Side-chain substitutions in a minibinder against pectinesterase

An exposed stretch of β-structure poses a double chemical problem. Its backbone amides and carbonyls need hydrogen-bond partners to replace water, while its side chains need neighbours of suitable shape and polarity. The site considered here, on a rosid pectinesterase, consisted mostly of strands and loops, with leucines lying among polar and charged residues. The binder had 77 residues.

Target sequence: MFHNSSPKPDGKRVGEQALALRVSGNKSALFNCRLIGFQDTLCDDKGNHFFKDCFIEGTVDFIFGSGKSLYLNTELHVLGNNEMTVITAQARDSASEDTGYSFLHCNITGTGNGTYLGRAWRTSPRVVFAYTSMSEVITPAGWNNKNRPERDRTVFYGEYKCSGPGSSMVGRVKYTKQLNEEQIKPFLSLNYIQGSKWLLPPPNPTV

Starting binder sequence: LPLVFNLQLQSDGPPEETTVSFPLERDPRGRRTRVREDELDPGLRVRVDDRDRAHVTIAEDAPADEPYVARLRVVPR

A model of the two together, with the target as the first chain:
């Protein structure tokens, strides 16, 4: 269970959408969901999870937790607020732990220009973005080690064939992994979460 | 836009370990909200706690290794 001390206000109101949804437990899937909040919008916690065709909005660590999760065709919308913004804070604690977030064919949008793809609030977070469009909101450095430089050696922060102005590797921190085809392959399909064994077709997306 | 949750849940262990939860925030007009269950498989339960959070869980007697689906909306009371 992720136990978080109350987050600091983001300048609006504390707790208004501080946690829009928490998911825990193996074999959970969300389809066509809109998750709207500020800090800590989605707690994507323990288990294999699948998010498809979703919209997820926030400010700081707005997708966080210990999930092994695949996000497919999902919009990640950053609310720029004159403070640091961060999409992910994945909670893997060692290289042997089989958790991590894979974002496949996603779209990063929003306001501002100071957004990190993720920050290392734990020792060994694993986050990968593949075939994902990144707007100018993403800061050139891309990733943040929470001022803990020893974590540069333990994070797994990977990018593969992303596009858009925020995807340039020129300013990326040195611990960014520019993955090749062999390295990204385990993250590119439902096999990452063993999804072919448990996913049903998504429900009809009617209003 | 209204908050809609299309969920598919399955347990391969104790059913209480699988959970989805979300707050029932007031709507833009300040009204309290509730969960409307557009679809809820019999193996799922929706409970609202004393902090106005909704919890979607798999019932203790629901078969394991079987998927359960829900479509939920957060709507004004």

All structures and binding changes below were predicted by computation, and none was observed experimentally.

At the start, the binder's first strand and adjoining loop paired through their backbone with target Lys27, Ala29 and Phe31. Its second strand paired with target Arg22 and Ser24. Each design was built from, and compared with, the best one so far, called the reference.

1. The Asp12→Gln substitution was predicted to hurt binding. In a binder loop, Asp12 had formed a hydrogen bond with target Asn26 and a salt bridge with target Lys27. Neutral glutamine merely rested against the lysine, and binder Asp65 lost its own salt bridge to that residue. Binder Gln10 gained contact with target Trp198, but this apparently did not make up for the lost polar interactions. The starting design remained the reference.

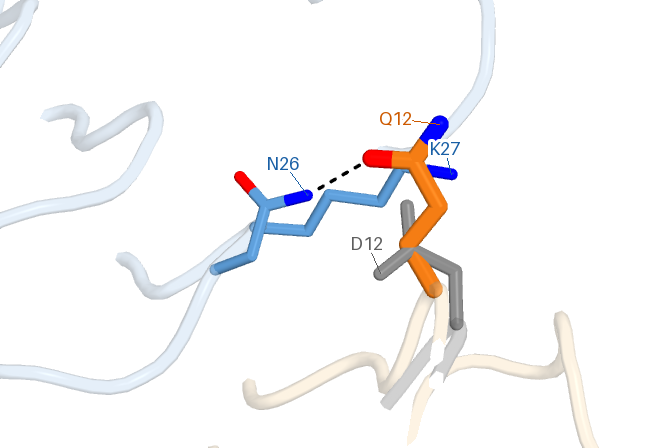
Asp12→Gln beside target Asn26 and Lys27, with the old side chain gray, the new one orange and the target's residues blue. These views use one predicted model apiece and draw its polar contacts as dashes; the text goes by what most predictions agree on, which may be fewer bonds.

2. Phe22→Tyr was expected to render the binder far less potent than the reference. Phe22, on the second strand, had lain against target Leu21. The variant could not be placed on the target with confidence, so its contacts were unknown. One possible explanation was that the added hydroxyl found neither room nor a partner in nonpolar surroundings. Phenylalanine was kept.

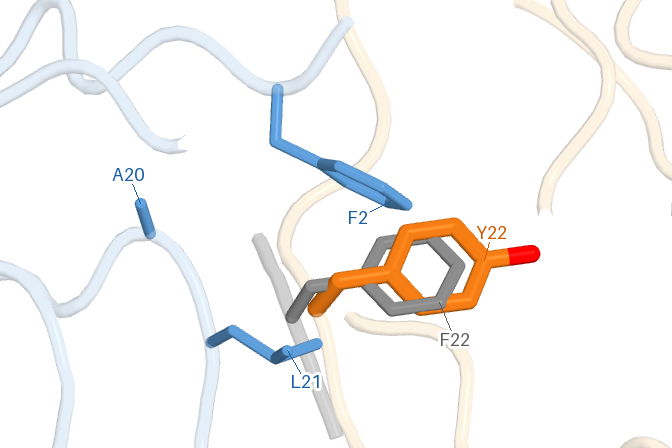
Phe22→Tyr with target Phe2, Ala20 and Leu21.

3. With Pro23→Leu, the binder was predicted to bind about as readily as before. The second-strand proline had nestled against target Leu19 and Ala20. Leucine, which has the backbone NH that proline lacks, exchanged that packing for a backbone hydrogen bond with Ala20, while binder Arg71 gained contact with target Thr206. Gains and losses seemed to cancel, and the substitution was not adopted.

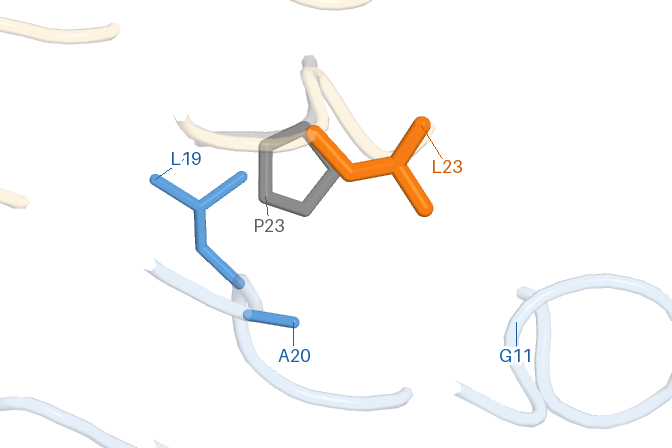
Pro23→Leu with target Gly11, Leu19 and Ala20.

4. Following Asn6→Tyr + Asp12→Glu, the binder was modelled as binding much more weakly. Tyrosine kept the first-strand asparagine's packing against target Phe31 and Pro203 but lost its hydrogen bonds to the Phe31 backbone. Glutamate kept the salt bridge with target Lys27 but not the bond to Asn26. Binder Gln10 and Asp65 also lost their polar links to Lys27. Weakened strand pairing was a plausible cause, though neither substitution could be blamed alone. Both were dropped.

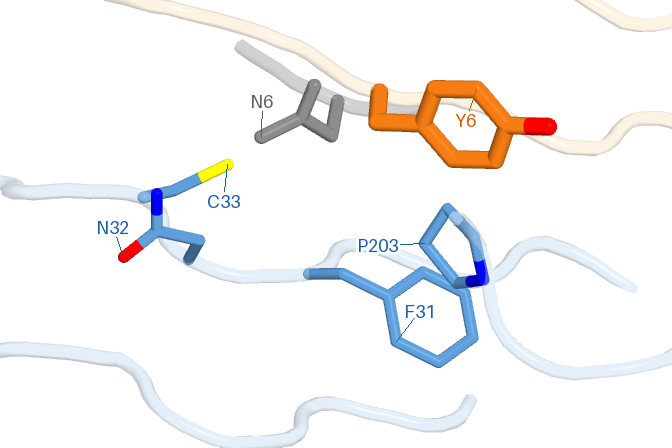
Asn6→Tyr with target Phe31, Asn32, Cys33 and Pro203.

5. The Leu7→Ala + Glu17→Ile change hurt predicted binding severely. Binder Leu7, on the first strand, had met target Leu30, while Glu17, in a loop, had only grazed target Ser24 and Gly25. No reliable arrangement of the complex emerged. Trimming leucine to a methyl group might have left a hydrophobic gap, but the isoleucine could also have contributed. The reference stood.

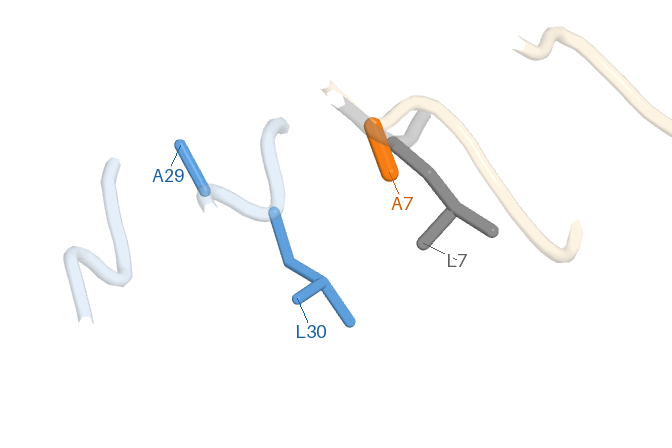
Leu7→Ala with target Ala29 and Leu30.

6. Glu25→Leu made the binder more potent than the reference, according to the prediction. The loop glutamate had hardly reached target Gln17, whereas leucine packed against both Gln17 and Ala18. A nonpolar side chain is easier to strip of water than a carboxylate, which probably helped it settle there. The gain came despite binder Val20 losing contact with target Leu21. This design became the reference.

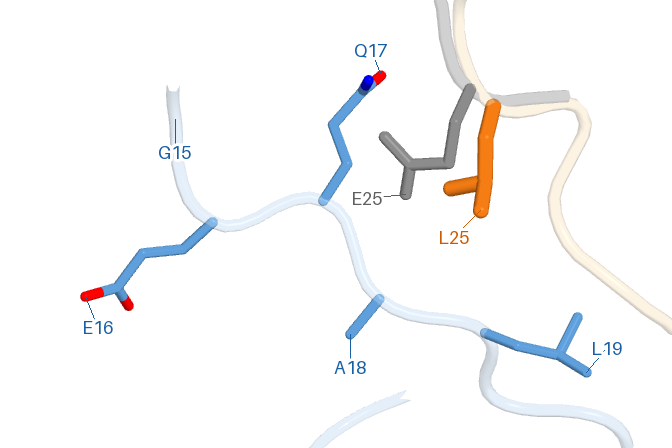
Glu25→Leu with target Gly15, Glu16, Gln17, Ala18 and Leu19.

7. Carrying Leu3→Pro, the binder was expected to bind far less readily. Leu3, just before the first strand, had only brushed target Arg34, and proline made no lasting contact. Binder Val20 regained target Leu21, but binder Phe5 lost target Leu35 and binder Leu25 lost target Ala18. Proline's constrained backbone may have disturbed the neighbouring strand. Leucine stayed.

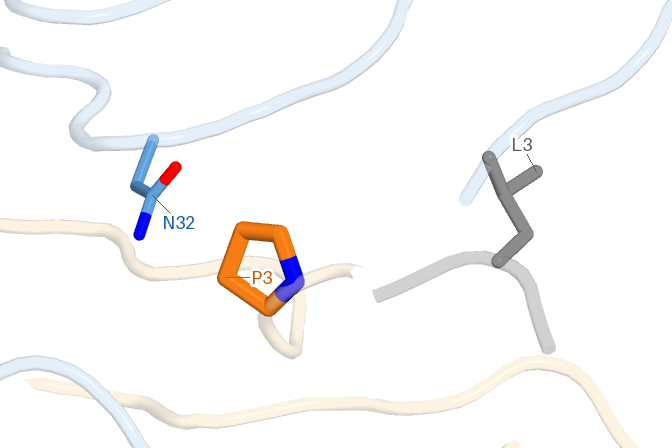
Leu3→Pro near target Asn32, with the old binder laid onto the new pose.

8. After Thr18→Arg, computed binding was much weaker. The loop threonine had sat lightly against target Ser24, Gly25, Asn26 and Ser28, and arginine skimmed only the first two. Packing was also lost between binder Phe5 and target Leu35, and between binder Asp12 and target Lys27. A long, positive side chain may have fitted poorly beside this lysine-bearing turn, although these modest contact changes did not fully explain the drop. Threonine was retained.

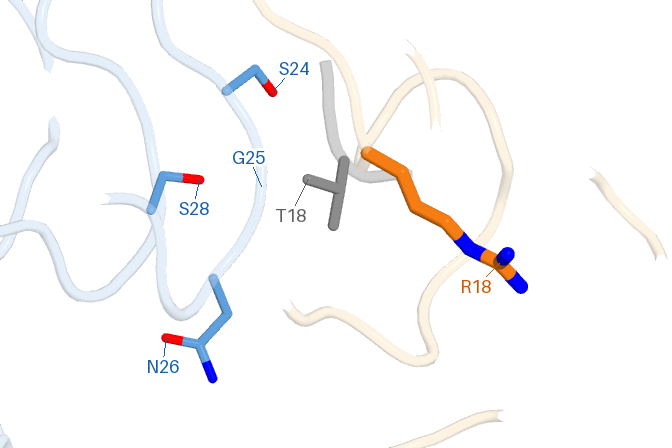
Thr18→Arg with target Ser24, Gly25, Asn26 and Ser28.

9. The Phe22→Ile substitution was predicted to hurt binding greatly. Isoleucine touched target Leu21 just as phenylalanine had, so the contacts offered no explanation. Together with the tyrosine result, this suggested that neither hydrophobicity nor an aromatic ring was sufficient alone. Phenylalanine's particular shape might have mattered at the interface or within the binder's own fold. It was kept again.

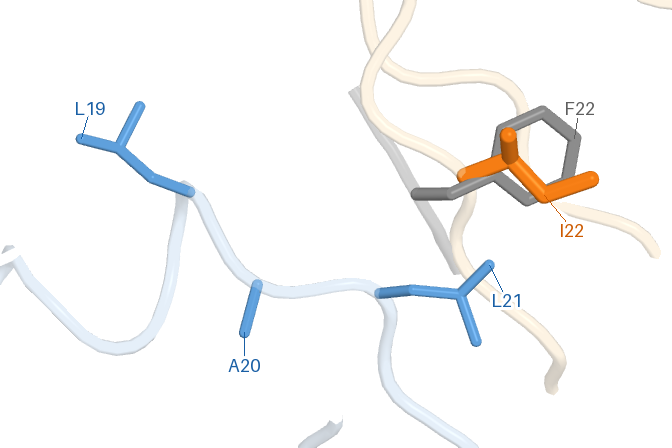
Phe22→Ile with target Leu19, Ala20 and Leu21.

10. Leu25→Phe was expected to leave the binder far less potent than the reference. The ring gave up leucine's contacts with target Gln17 and Ala18 and lay against target Asn4 instead. Since leucine had outperformed both glutamate and phenylalanine, this spot appeared to suit a nonpolar side chain of moderate size. Leu25 remained.

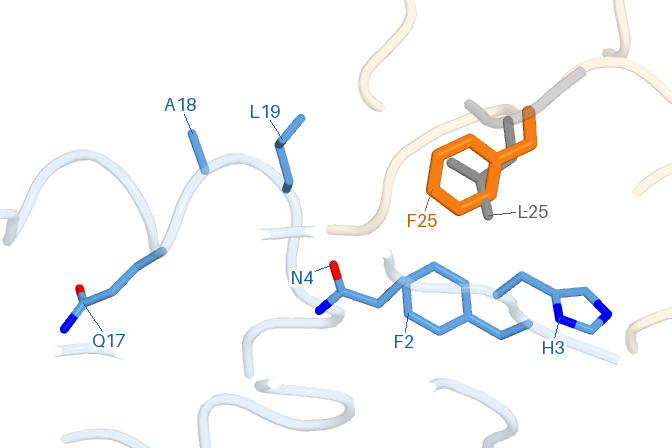
Leu25→Phe with target Phe2, His3, Asn4, Gln17, Ala18 and Leu19.

11. Bearing Val4→Leu + Arg53→Glu, the binder was predicted to bind less readily. On the first strand, valine had grazed target Cys33, and leucine added only faint contacts with Asn32 and Arg34. Arg53, on the binder's fifth strand, had hydrogen-bonded to the backbone of target Ala20. Glutamate, which cannot donate to a carbonyl, made no stable contact. Binder Leu25 also lost its packing, although Val20 regained target Leu21. The missing arginine bond was a reasonable but unisolated cause, and neither substitution was kept.

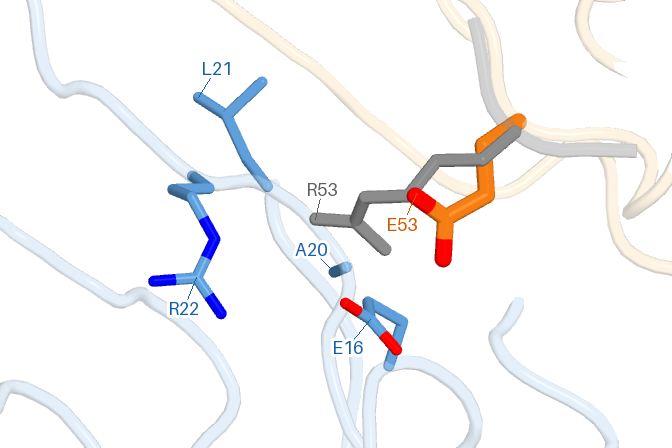
Arg53→Glu with target Glu16, Ala20, Leu21 and Arg22.

12. Following Phe22→Leu + Arg71→Leu, modelled binding was far weaker. Binder Phe22 had packed against target Leu21, and Arg71, on the sixth strand, had scarcely touched target Thr206. The variant's position on the target was too uncertain to interpret. The outcome matched the other replacements of Phe22, but an effect of losing the arginine could not be excluded. The reference was unchanged.

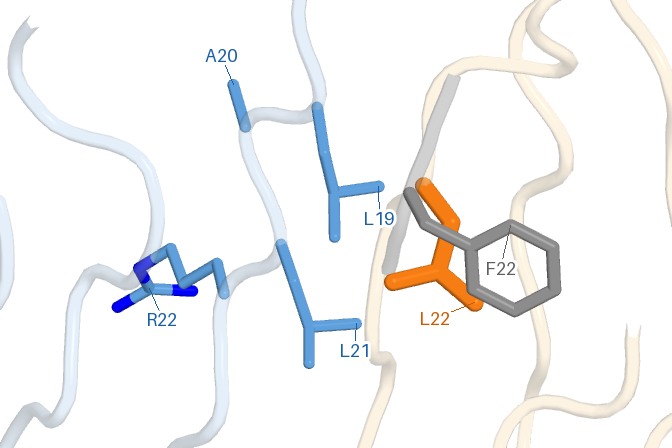
Phe22→Leu with target Leu19, Ala20, Leu21 and Arg22, the variant laid onto the earlier design's pose.

13. The Phe5→Leu + Thr19→Ser change was predicted to help binding. On the first strand, Phe5 had contacted target Leu21 and Leu35, whereas leucine contacted Leu21 and Cys33. On the second, serine kept threonine's backbone pairing with target Ser24 and extended it to Gly25. Elsewhere, binder Leu3 gained target Leu19, Thr18 bonded to target Ser24, and Val20 recovered target Leu21, while Gln8 lost a hydrogen bond to target Trp198. The smaller side chains perhaps let the strands seat more closely, but the credit belonged to the pair. This design became the reference.

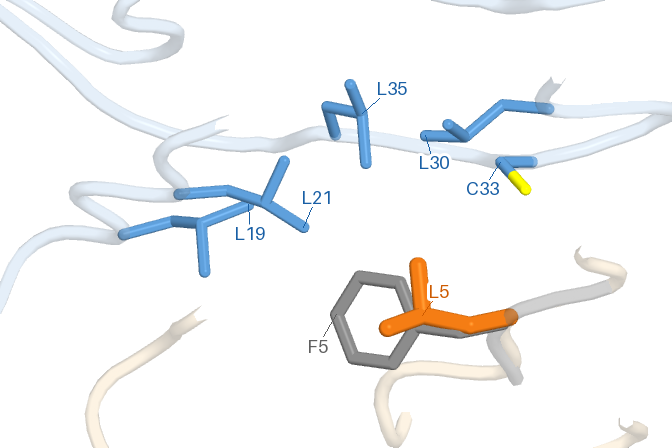
Phe5→Leu with target Leu19, Leu21, Leu30, Cys33 and Leu35.

14. Gln10→Arg + Pro23→Lys rendered the binder much less potent in the prediction. Arginine preserved the loop glutamine's contacts with target Lys27 and Trp198 and added a hydrogen bond to the Trp198 backbone. Lysine lost proline's packing on target Leu19 and Ala20, and binder Arg26 lost its packing on target Gln17. Because leucine had been tolerated at position 23 without that packing, charge seemed a likelier problem, either there or at position 10 beside target Lys27. Both substitutions were discarded.

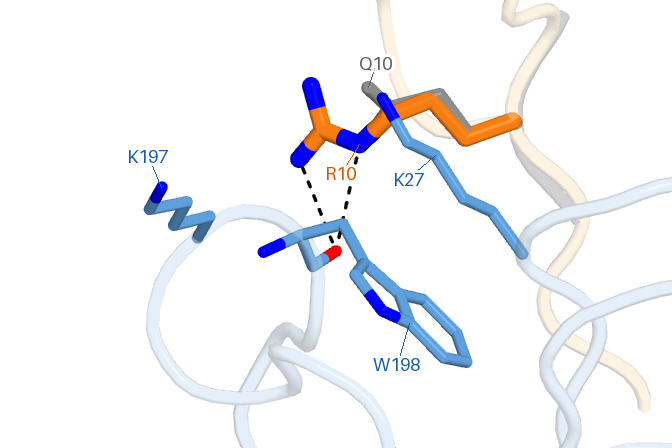
Gln10→Arg with target Lys27, Lys197 and Trp198.

15. With Leu3→Tyr, the binder was computed to bind far less readily. Leu3 now rested on target Leu19, but tyrosine lay against target Met1 and Phe2. Binder Thr18 and Ser19 lost their bonds to target Ser24 and Gly25, respectively, and Pro23 lost target Ala20. New hydrogen bonds from binder Gln8 and Arg53 apparently did not compensate. Like proline, tyrosine seemed to unsettle contacts well beyond its own position. Leucine was kept.

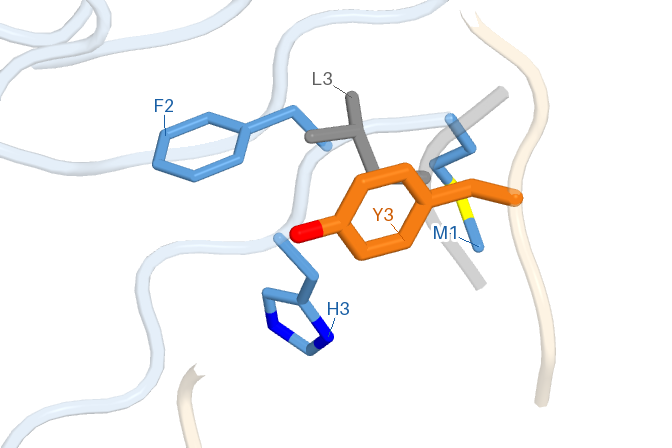
Leu3→Tyr with target Met1, Phe2 and His3, the old binder laid onto the new pose.

The best design overall was design 13, carrying Phe5→Leu + Thr19→Ser + Glu25→Leu. It was predicted to bind far better than the starting binder, and its interface was modelled with confidence.

Final binder sequence: LPLVLNLQLQSDGPPEETSVSFPLLRDPRGRRTRVREDELDPGLRVRVDDRDRAHVTIAEDAPADEPYVARLRVVPR

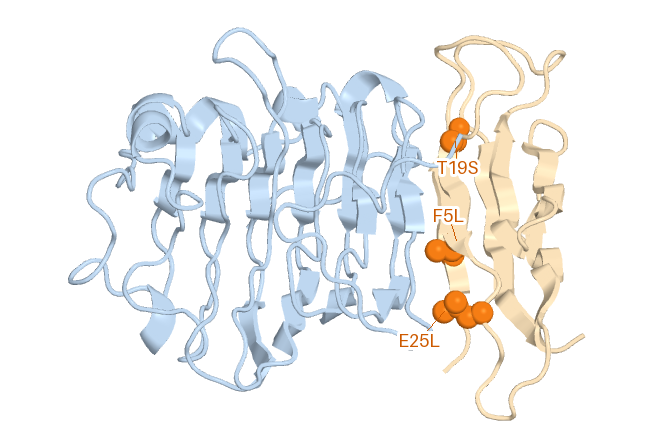
The final complex, with the target pale blue, the binder pale orange and side chains that differ from the start shown as orange spheres.

For this target, the predictions favored two backbone-paired edges: binder Asn6, Gln8 and Gln10 along target Phe31, Ala29 and Lys27, and binder Ser19 and Ser21 along target Gly25, Ser24 and Arg22. Nonpolar packing came from binder Leu3 on target Leu19, Leu5 and Phe22 on Leu21, Leu7 on Leu30, and Leu25 on Gln17 and Ala18. Binder position 23 accepted proline or leucine. The favored polar partners were binder Asp12 for target Asn26 and Lys27, and binder Arg53 for the target Ala20 backbone, although the evidence for positions 5, 6, 7, 19 and 53 came only from paired substitutions. The predictions argued against replacing binder Phe22, neutralizing Asp12, or placing proline or tyrosine at position 3, arginine at 18 or phenylalanine at 25.